# Tuning an antibody against an SMI1/KNR4 family protein

The target is an SMI1/KNR4 family protein from Rothia, or possibly one domain of it: MTKLFDVSAEEAIYIDNSESILLKLSNEFSEVNIYFPKDNIQDFKDFITEKTQYIKLGFILGYSVIWKRKNSDIYLLIGDDESTWDVCFIMNKSTMLDILNEIEGLL

The starting binder is an antibody Fv: VH: QVQLVQSGAEVKKPGSSVKVSCKASGGDFGLSFISWVRQAPGQGLEYLGYIQPALEEARYNQKFKGRVTITADKSTSTAYMELSSLRSEDTAVYYCARYLLSYDPAERLYYWGQGTMVTVSS VL: DVVMTQSPLSLPVTLGQPASISCRSSQSLQTSAGNNRLYWFQQRPGQSPRRLIYKASNRDSGVPDRFSGSGSGTDFTLKISRVEAEDVGVYYCMQHIQSIKTFGQGTKLEIK

Predicted starting complex, target first:
Amino acid sequence: MTKLFDVSAEEAIYIDNSESILLKLSNEFSEVNIYFPKDNIQDFKDFITEKTQYIKLGFILGYSVIWKRKNSDIYLLIGDDESTWDVCFIMNKSTMLDILNEIEGLL
Amino acid sequence: QVQLVQSGAEVKKPGSSVKVSCKASGGDFGLSFISWVRQAPGQGLEYLGYIQPALEEARYNQKFKGRVTITADKSTSTAYMELSSLRSEDTAVYYCARYLLSYDPAERLYYWGQGTMVTVSS
Amino acid sequence: DVVMTQSPLSLPVTLGQPASISCRSSQSLQTSAGNNRLYWFQQRPGQSPRRLIYKASNRDSGVPDRFSGSGSGTDFTLKISRVEAEDVGVYYCMQHIQSIKTFGQGTKLEIK
């Protein structure tokens, strides 16, 4: 399985003073920085356990990030909604595991 | 309350395989990290790998490359560790350990199973 | 792999006296945000391990305040201010800077 992103996470304070996790996804060509609110873990749990097929969770440049399952992949969509997005990042379950492991290390 | 109950002790011959089970109760199994750690008699702790059951994704210590397989069955809240091509130095107590991902500190306990003795002898 | 080195490996202590256990890592366990991904576990005789300290200095729920952790980067210490009989066992440090964790060799604490 090809590693699509290097993942790191650290505790952060968002511009509204809320406690967040700064999630960084990077590879040779790109870097995505997502502020992930700490108190929204239940929404993430529902998405990970497939109770929902998409959620709005976290922020890039003030825009919400949409997480969507499609087949065996996970899509990160930045834009108005899941149908009218401007930027898409595709990751697999291996990258999701790296994300969850980094979050575990912070808590 | 969170509990991890492991399968019973096993005696195996060199070259065979063993599969140890770890049944979790309490908390959300899908959001757990289930780790496997072993301890040879009189020795320290050695990490084998882990699985995230909701993702069905596992990671392994390279020392055991190709010999360890970690899986999970969400319907029974049970994780499994299988070690193949057994050698006498694989004789150890095998532990599963669970960490539940939660923002609530009271729910973030690191809990261990009781251990499963695996003896490899001819 | 990150190598974790503990000292001493054997620690006989008189009841009521302090104890100190050192743990060194082959690379920094500190994140860019300053968090140290270093954990301490206690294994009493005949029991499974239990976590005592997370992120270098935070006590888990139910851990007596005589236990304290300190250090950063590559050098960490677990201290017991006054050793009690129930503290007998083996103590392990563990790193979580990588997803595959590694443990120190263990420090066996015994009462003289």
């Amino acid at each position: 399985m090809t590693k699509l992103f290097d993942v790191s996470a650290e505790e952060a304070i968002y511009i509204d003073n809320s406690e967040s996790i700064l999630l960084k996804l990077s590879n040779e060509f790109s870097e995505v920085n997502i502020y992930f609110p700490k108190d929204n873990i239940q929404d993430f749990k529902d998405f990970i356990t497939e109770k929902t097929q998409y959620i709005k969770l976290g922020f890039i440049l003030g825009y919400s990030v949409i997480w969507k399952r499609k087949n065996s992949d996970i899509y990160l969509l930045i834009g108005d909604d899941e149908s009218t997005w401007d930027v898409c990042f595709i990751m697999n379950k291996s990258t999701m595991l790296d994300i969850l492991n980094e979050i575990e290390g912070l808590l | 309350q969170v509990q991890l109950v492991q399968s019973g002790a096993e005696v195996k011959k060199p070259g065979s395989s063993v599969k140890v089970s770890c049944k979790a109760s309490g908390g959300d199994f899908g959001l757990s990290f289930i780790s496997w750690v072993r301890q040879a008699p009189g020795q320290g702790l050695e990490y084998l790998g882990y699985i995230q059951p909701a993702l069905e994704e596992a990671r392994y210590n390279q020392k055991f490359k190709g010999r360890v397989t970690i899986t999970a069955d969400k319907s029974t809240s049970t994780a499994y560790m299988e070690l193949s091509s057994l050698r006498s130095e694989d004789t150890a107590v095998y532990y599963c350990a669970r960490y539940l991902l939660s923002y609530d500190p009271a729910e973030r306990l690191y809990y261990w199973g009781q251990g499963t003795m695996v003896t490899v002898s001819s | 792999d990150v190598v974790m080195t503990q000292s001493p490996l054997s620690l006989p202590v008189t009841l009521g006296q302090p104890a100190s256990i050192s743990c060194r890592s082959s690379q920094s366990l500190q994140t860019s945000a300053g968090n140290n991904r270093l954990y301490w576990f206690q294994q009493r005789p005949g029991q499974s391990p239990r976590r005592l300290i997370y992120k270098a200095s935070n006590r888990d729920s139910g851990v007596p305040d005589r236990f304290s952790g300190s250090g950063s980067g590559t050098d960490f210490t677990l201290k017991i201010s006054r050793v009690e009989a129930e503290d007998v066992g083996v103590y392990y440090c563990m790193q979580h800077i990588q997803s595959i964790k590694t443990f120190g060799q263990g420090t066996k604490l015994e009462i003289k």

The site spans two helical stretches of the target, around Lys45 and from Lys93 toward the terminal Leu107, plus a strand carrying Glu10 and Glu11. Binder residues are marked heavy or light, and numbering is sequential along each chain.

However believable they look, all structures and binding effects here are computed, not measured. Each candidate is built on and compared with the reference, the best design so far.

## Heavy-chain loops and the target's last helix

Heavy Leu101 rests on target Ile103, Glu104 and Leu107, and heavy Arg108 on Leu107. Does heavy p.Leu101Arg + p.Arg108Leu bind better or worse than the start?

Far worse, by prediction, with no reliable bound structure. Burying a charge at heavy 101 may be the problem, though either mutation could contribute.

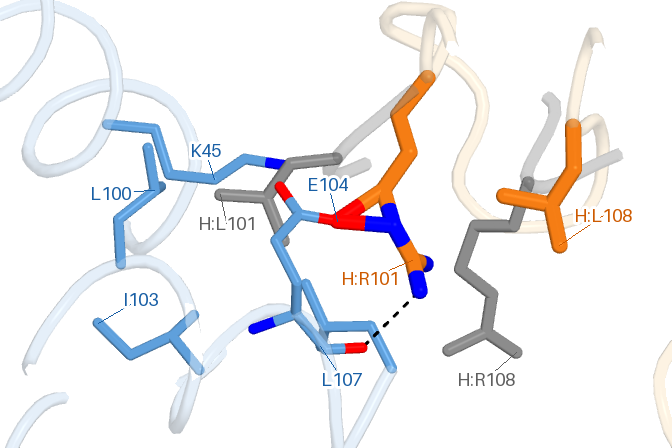
Heavy p.Leu101Arg + p.Arg108Leu, with old side chains gray, new ones orange, and target residues including Ile103, Glu104 and Leu107 blue. Only one of the repeated predictions is pictured each time, with dashes for its possible hydrogen bonds; the discussion ignores those that don't recur across predictions.

Heavy Leu55 sits against target Met96, Leu97 and Leu100, while heavy Ala58 grazes Leu97. How does binding shift with heavy p.Leu55Asn + p.Ala58Val?

Predicted binding falls steeply, and the antibody cannot be placed with confidence. A polar asparagine probably suits that greasy patch poorly, but the valine may share the blame.

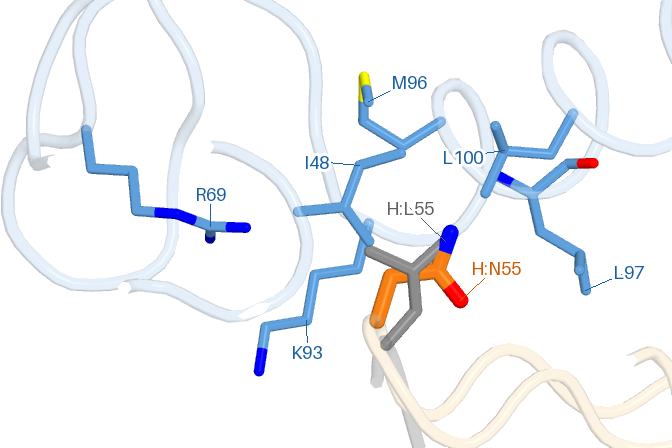
Heavy p.Leu55Asn, laid onto the earlier design's pose, beside target Met96, Leu97 and Leu100.

Heavy Glu57 lies along target Lys93, Ser94 and Leu97. Would p.Glu57Ala help or hurt?

Neither, the model suggests. Alanine still touches Leu97, and the heavy Leu55 backbone gains a hydrogen bond to Lys93. The acid looks dispensable, but the reference stands.

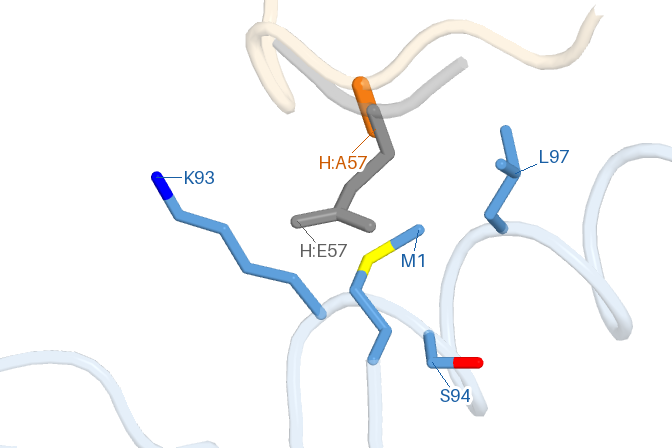
Heavy p.Glu57Ala beside target Lys93, Ser94 and Leu97.

## Around CDR-H3

Heavy Tyr103 leans on target Lys38, and light Asn35 hydrogen-bonds to target Glu11. Suppose we introduce heavy p.Tyr103Trp + light p.Asn35Glu: what happens?

Binding is expected to improve, and this candidate becomes the reference. Tryptophan keeps Lys38 and reaches target Ile21, Ile41, Ile103 and Leu107, while the glutamate lands near the like-charged Glu11. Hydrophobic burial may outweigh that repulsion, though neither mutation is tested alone.

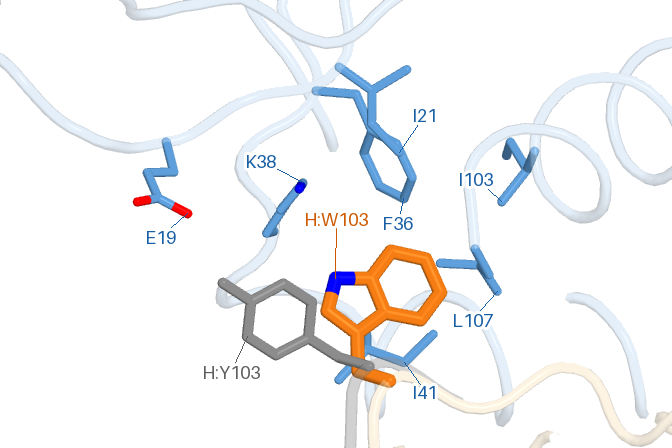
Heavy p.Tyr103Trp among target Ile21, Lys38, Ile41, Ile103 and Leu107.

Heavy Leu101 now touches target Leu100, Glu104 and Leu107, and light Glu35 neighbours target Glu11. Does binding get worse or better with heavy p.Leu101Tyr + light p.Glu35Met?

Much worse, the prediction says, and no trustworthy complex emerges. Tyrosine may be too bulky here, although its effect cannot be separated from the methionine's.

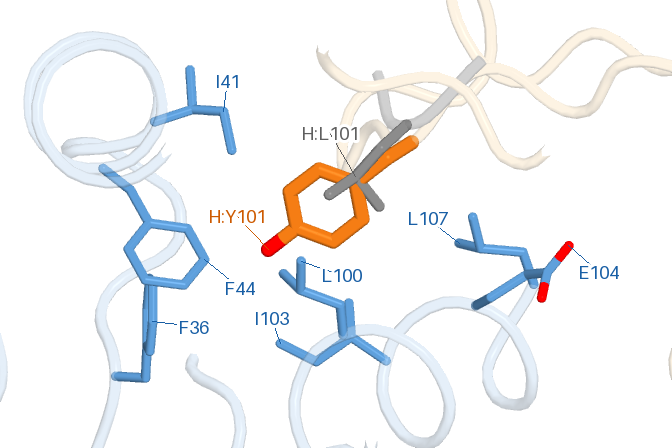
Heavy p.Leu101Tyr near target Leu100, Glu104 and Leu107.

Heavy Arg108 lies against target Leu107. How would p.Arg108Val change the interaction?

Hardly at all, as modelled. Valine makes no lasting contact, so the arginine seems to contribute little here. That hints that heavy p.Leu101Arg is the more damaging half of the first candidate.

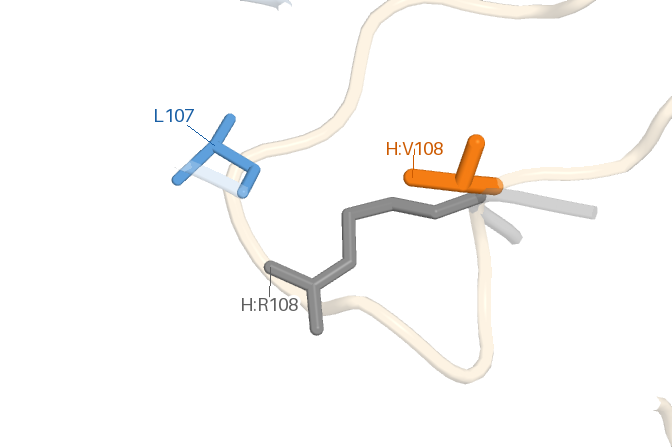
Heavy p.Arg108Val beside target Leu107.

Heavy Ser102 only brushes target Lys45 and Leu107. If you ordered p.Ser102Val, should you expect better or worse binding?

Worse: computed binding drops. Valine brushes the same residues, but heavy Trp103 loses target Ile103. A larger side chain may disturb the loop's shape.

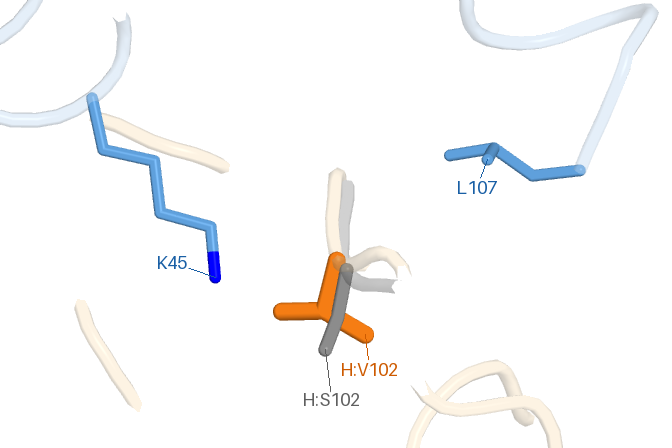
Heavy p.Ser102Val near target Lys45 and Leu107.

Heavy Tyr99 rests on target Glu104. Which way, if any, does p.Tyr99Lys shift binding?

Upward, by prediction, so the lysine joins the reference. It touches both Glu104 and Leu107, while heavy Leu101 leaves Glu104 for target Ile41 and Lys45, its backbone hydrogen-bonding to the latter. A flexible, positive side chain plausibly suits the target's acidic end.

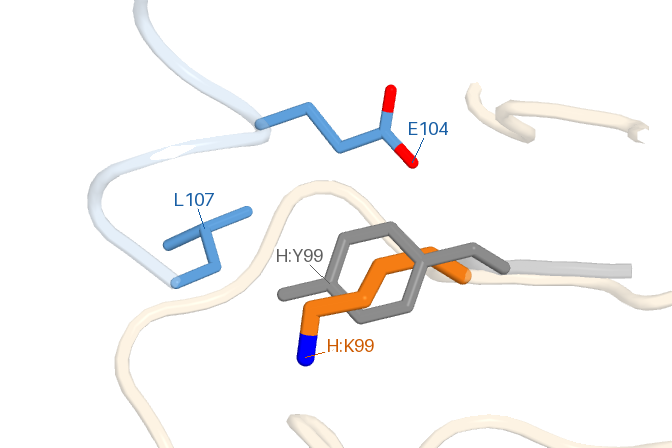
Heavy p.Tyr99Lys beside target Glu104 and Leu107.

In this reference, heavy Tyr110 hydrogen-bonds to target Glu104. Does p.Tyr110Phe help or hurt?

Neither, in the computed ranking. The bond goes with the hydroxyl, while light Lys101 gains one to target Asn101. The lost bond is presumably minor or compensated.

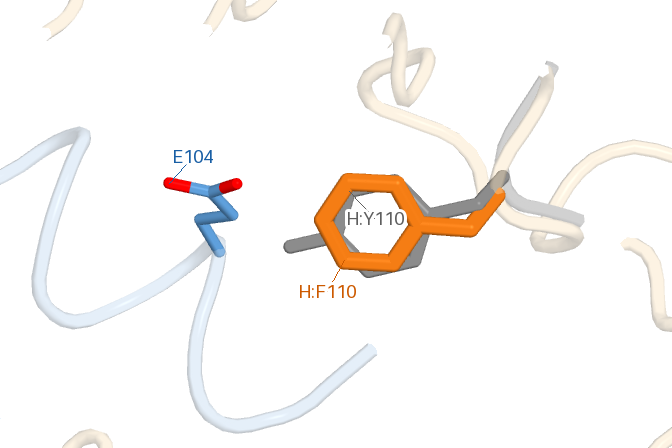
Heavy p.Tyr110Phe near target Glu104.

## Hydrophobic patches and their polar borders

Heavy Leu55 covers target Met96, Leu97 and Leu100, and heavy Trp103 meets target Ile21, Lys38, Ile41, Leu106 and Leu107. What would happen with heavy p.Leu55Phe + p.Trp103Phe?

Little change is predicted, and neither is kept. Heavy Phe55 trades Leu97 for target Ile48 and Ile74, while heavy Phe103 gives up Ile41. Both sites may accept different hydrophobic shapes, or two effects may cancel.

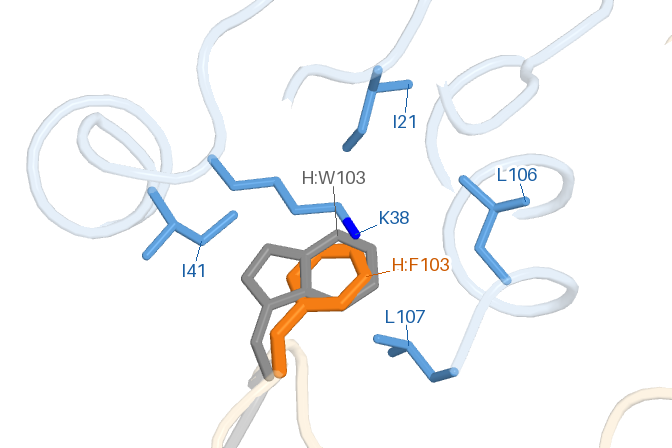
Heavy p.Trp103Phe among target Ile21, Lys38, Ile41, Leu106 and Leu107.

Light Tyr54, in the framework, skims target Leu106 and Leu107. Light Lys55 forms a salt bridge with target Glu11, touches Leu106 and hydrogen-bonds to its backbone. How would light p.Tyr54Met + p.Lys55Arg alter the interaction?

Its modelled strength stays about the same. Methionine settles against Leu107 and arginine reproduces the lysine's contacts, suggesting that either positive residue serves.

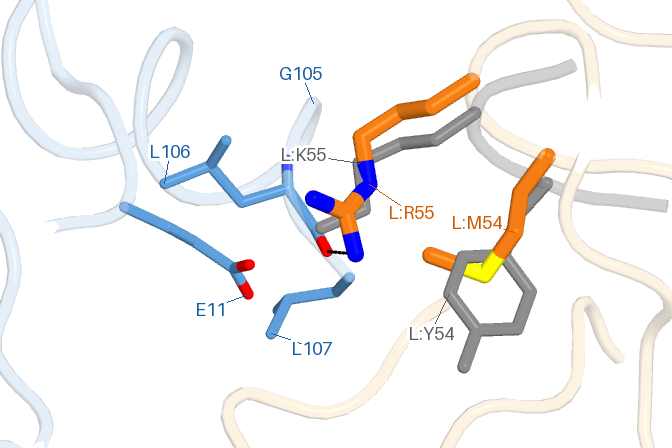
Light p.Tyr54Met + p.Lys55Arg beside target Glu11, Leu106 and Leu107.

Heavy Ser102 still grazes target Lys45 and Leu107, and light Ser99 just reaches target Asn101. Is heavy p.Ser102Tyr + light p.Ser99Leu a better or worse binder than the reference?

A worse one, by prediction. Leucine contacts target Asp98 and Asn101, with a backbone hydrogen bond to the latter, while tyrosine stays peripheral. Heavy Leu101 loses target Ile41 and its bond to Lys45. Enlarging heavy 102 may again distort the loop, though the light mutation could also matter.

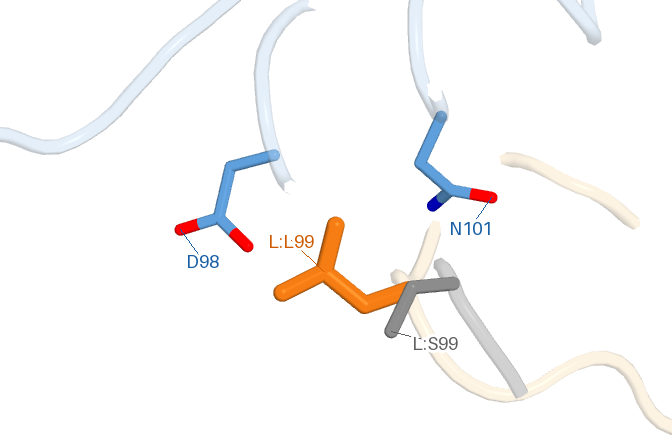
Light p.Ser99Leu beside target Asp98 and Asn101.

Heavy Leu55 lies on target Met96, Leu97 and Leu100, and light Lys101 forms a salt bridge with target Glu104. Where does binding move with heavy p.Leu55Phe + light p.Lys101Tyr?

Downward, in the model. Phenylalanine spreads toward target Ile48, Arg69, Ile74 and Lys93, but tyrosine scarcely reaches Asn101 or Glu104. Since the same phenylalanine appears in a neutral pair, losing the light lysine is the likelier cause, even though heavy Lys99 now pairs with Glu104.

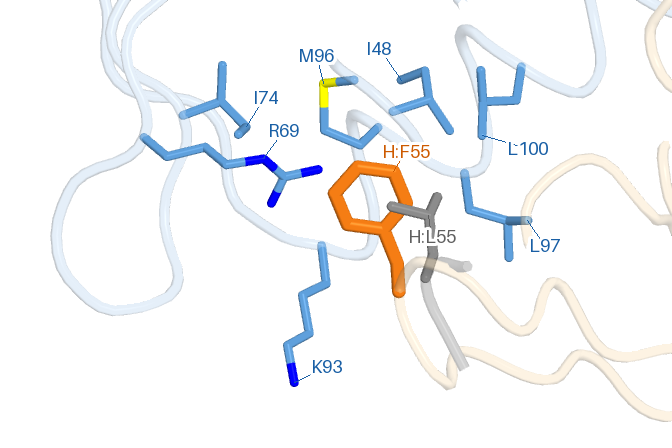
Heavy p.Leu55Phe among target Ile48, Ile74, Met96 and Leu100.

Heavy Leu101 holds target Ile41 and Lys45. Light His96 hydrogen-bonds to target Asn101 and touches Glu104 and Gly105. Would heavy p.Leu101Trp + light p.His96Ser help or hurt?

It is predicted to hurt. Tryptophan contacts both helices broadly, including target Phe44, Ile48, Leu100 and Ile103, while serine makes no stable contact. Crowding, the missing histidine or both could outweigh the extra surface.

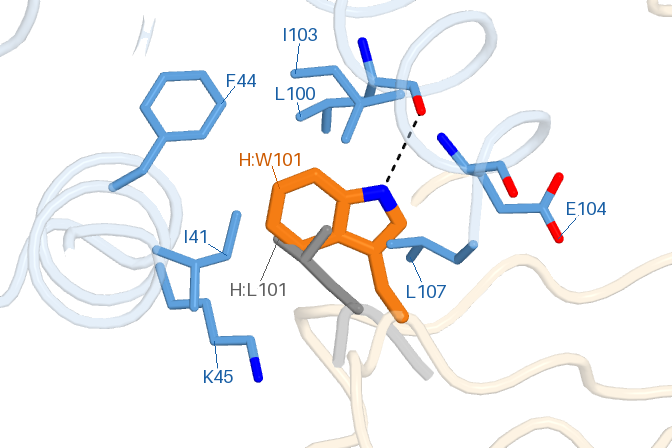
Heavy p.Leu101Trp among target Ile41, Phe44, Lys45, Leu100 and Ile103.

## The acidic strand and the target's tail

Heavy Trp103 spans target Ile21, Lys38, Ile41, Leu106 and Leu107. Light Ala33 touches target Glu10 and offers it a backbone hydrogen bond. What if we introduce heavy p.Trp103Phe + light p.Ala33Gly?

Predicted binding improves, and both enter the reference. Phenylalanine retains Ile21, Lys38 and Leu107, glycine keeps the backbone bond, and heavy Arg108 gains a salt bridge to target Glu11. Glycine may let its loop settle against the strand, but neither mutation can take sole credit.

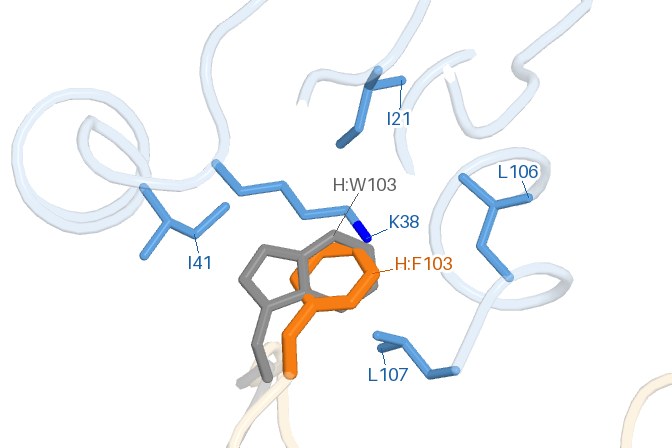
Heavy p.Trp103Phe with target Ile21, Lys38, Ile41, Leu106 and Leu107.

Light Arg37 forms a salt bridge with target Glu102, hydrogen-bonds to the Ala9 backbone and touches Gly105. Light Tyr54 rests on target Leu107. How would light p.Arg37Met + p.Tyr54Phe change the interaction?

It would weaken greatly, the model predicts. Phenylalanine keeps Leu107, but methionine only lies against Gly105 and Leu106, and heavy Arg108 loses its polar bonds to the target. Removing light Arg37's charge and hydrogen bonding is the likelier explanation, though it is not isolated.

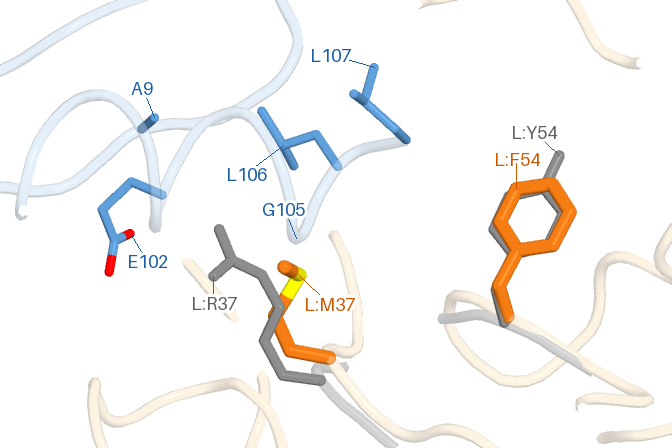
Light p.Arg37Met + p.Tyr54Phe near target Ala9, Glu102, Gly105 and Leu107.

## The whole interface

The best design carries heavy p.Tyr99Lys + p.Tyr103Phe and light p.Ala33Gly + p.Asn35Glu. Its predicted binding is far better than the start's, with a confidently modelled interface: VH: QVQLVQSGAEVKKPGSSVKVSCKASGGDFGLSFISWVRQAPGQGLEYLGYIQPALEEARYNQKFKGRVTITADKSTSTAYMELSSLRSEDTAVYYCARKLLSFDPAERLYYWGQGTMVTVSS VL: DVVMTQSPLSLPVTLGQPASISCRSSQSLQTSGGENRLYWFQQRPGQSPRRLIYKASNRDSGVPDRFSGSGSGTDFTLKISRVEAEDVGVYYCMQHIQSIKTFGQGTKLEIK

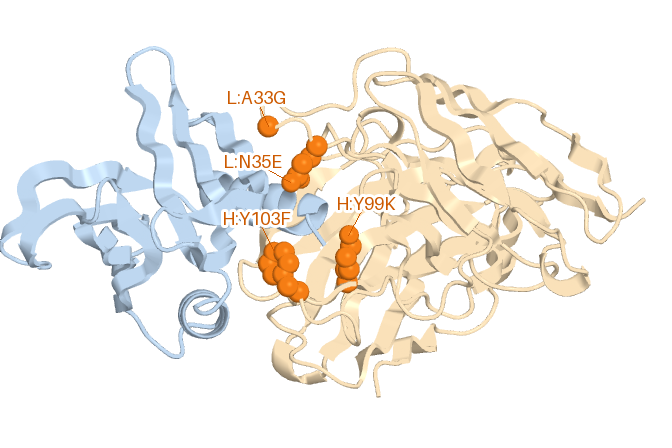
The final complex, with the target pale blue, the binder pale orange and side chains that differ from the start as orange spheres.

The predictions favor hydrophobic heavy-chain contacts: leucine or perhaps phenylalanine at 55 against target Met96 and Leu100, leucine at 101 beside target Ile41, and a nonpolar aromatic at 103 near target Ile21 and Leu107.

They also favor positive side chains facing the target's acids: heavy Lys99 and light Lys101 by Glu104, light Arg37 at Glu102, and lysine or arginine at light 55 for Glu11. Light His96 and Gly33 look worth keeping, while heavy 57, 108 and 110 tolerate the single mutations tried.

The models argue against enlarging heavy Ser102. More tentatively, because the evidence comes from paired mutations, they disfavor charge or bulky rings at heavy 101, a polar residue at heavy 55, and removing the charge of light Arg37 or Lys101.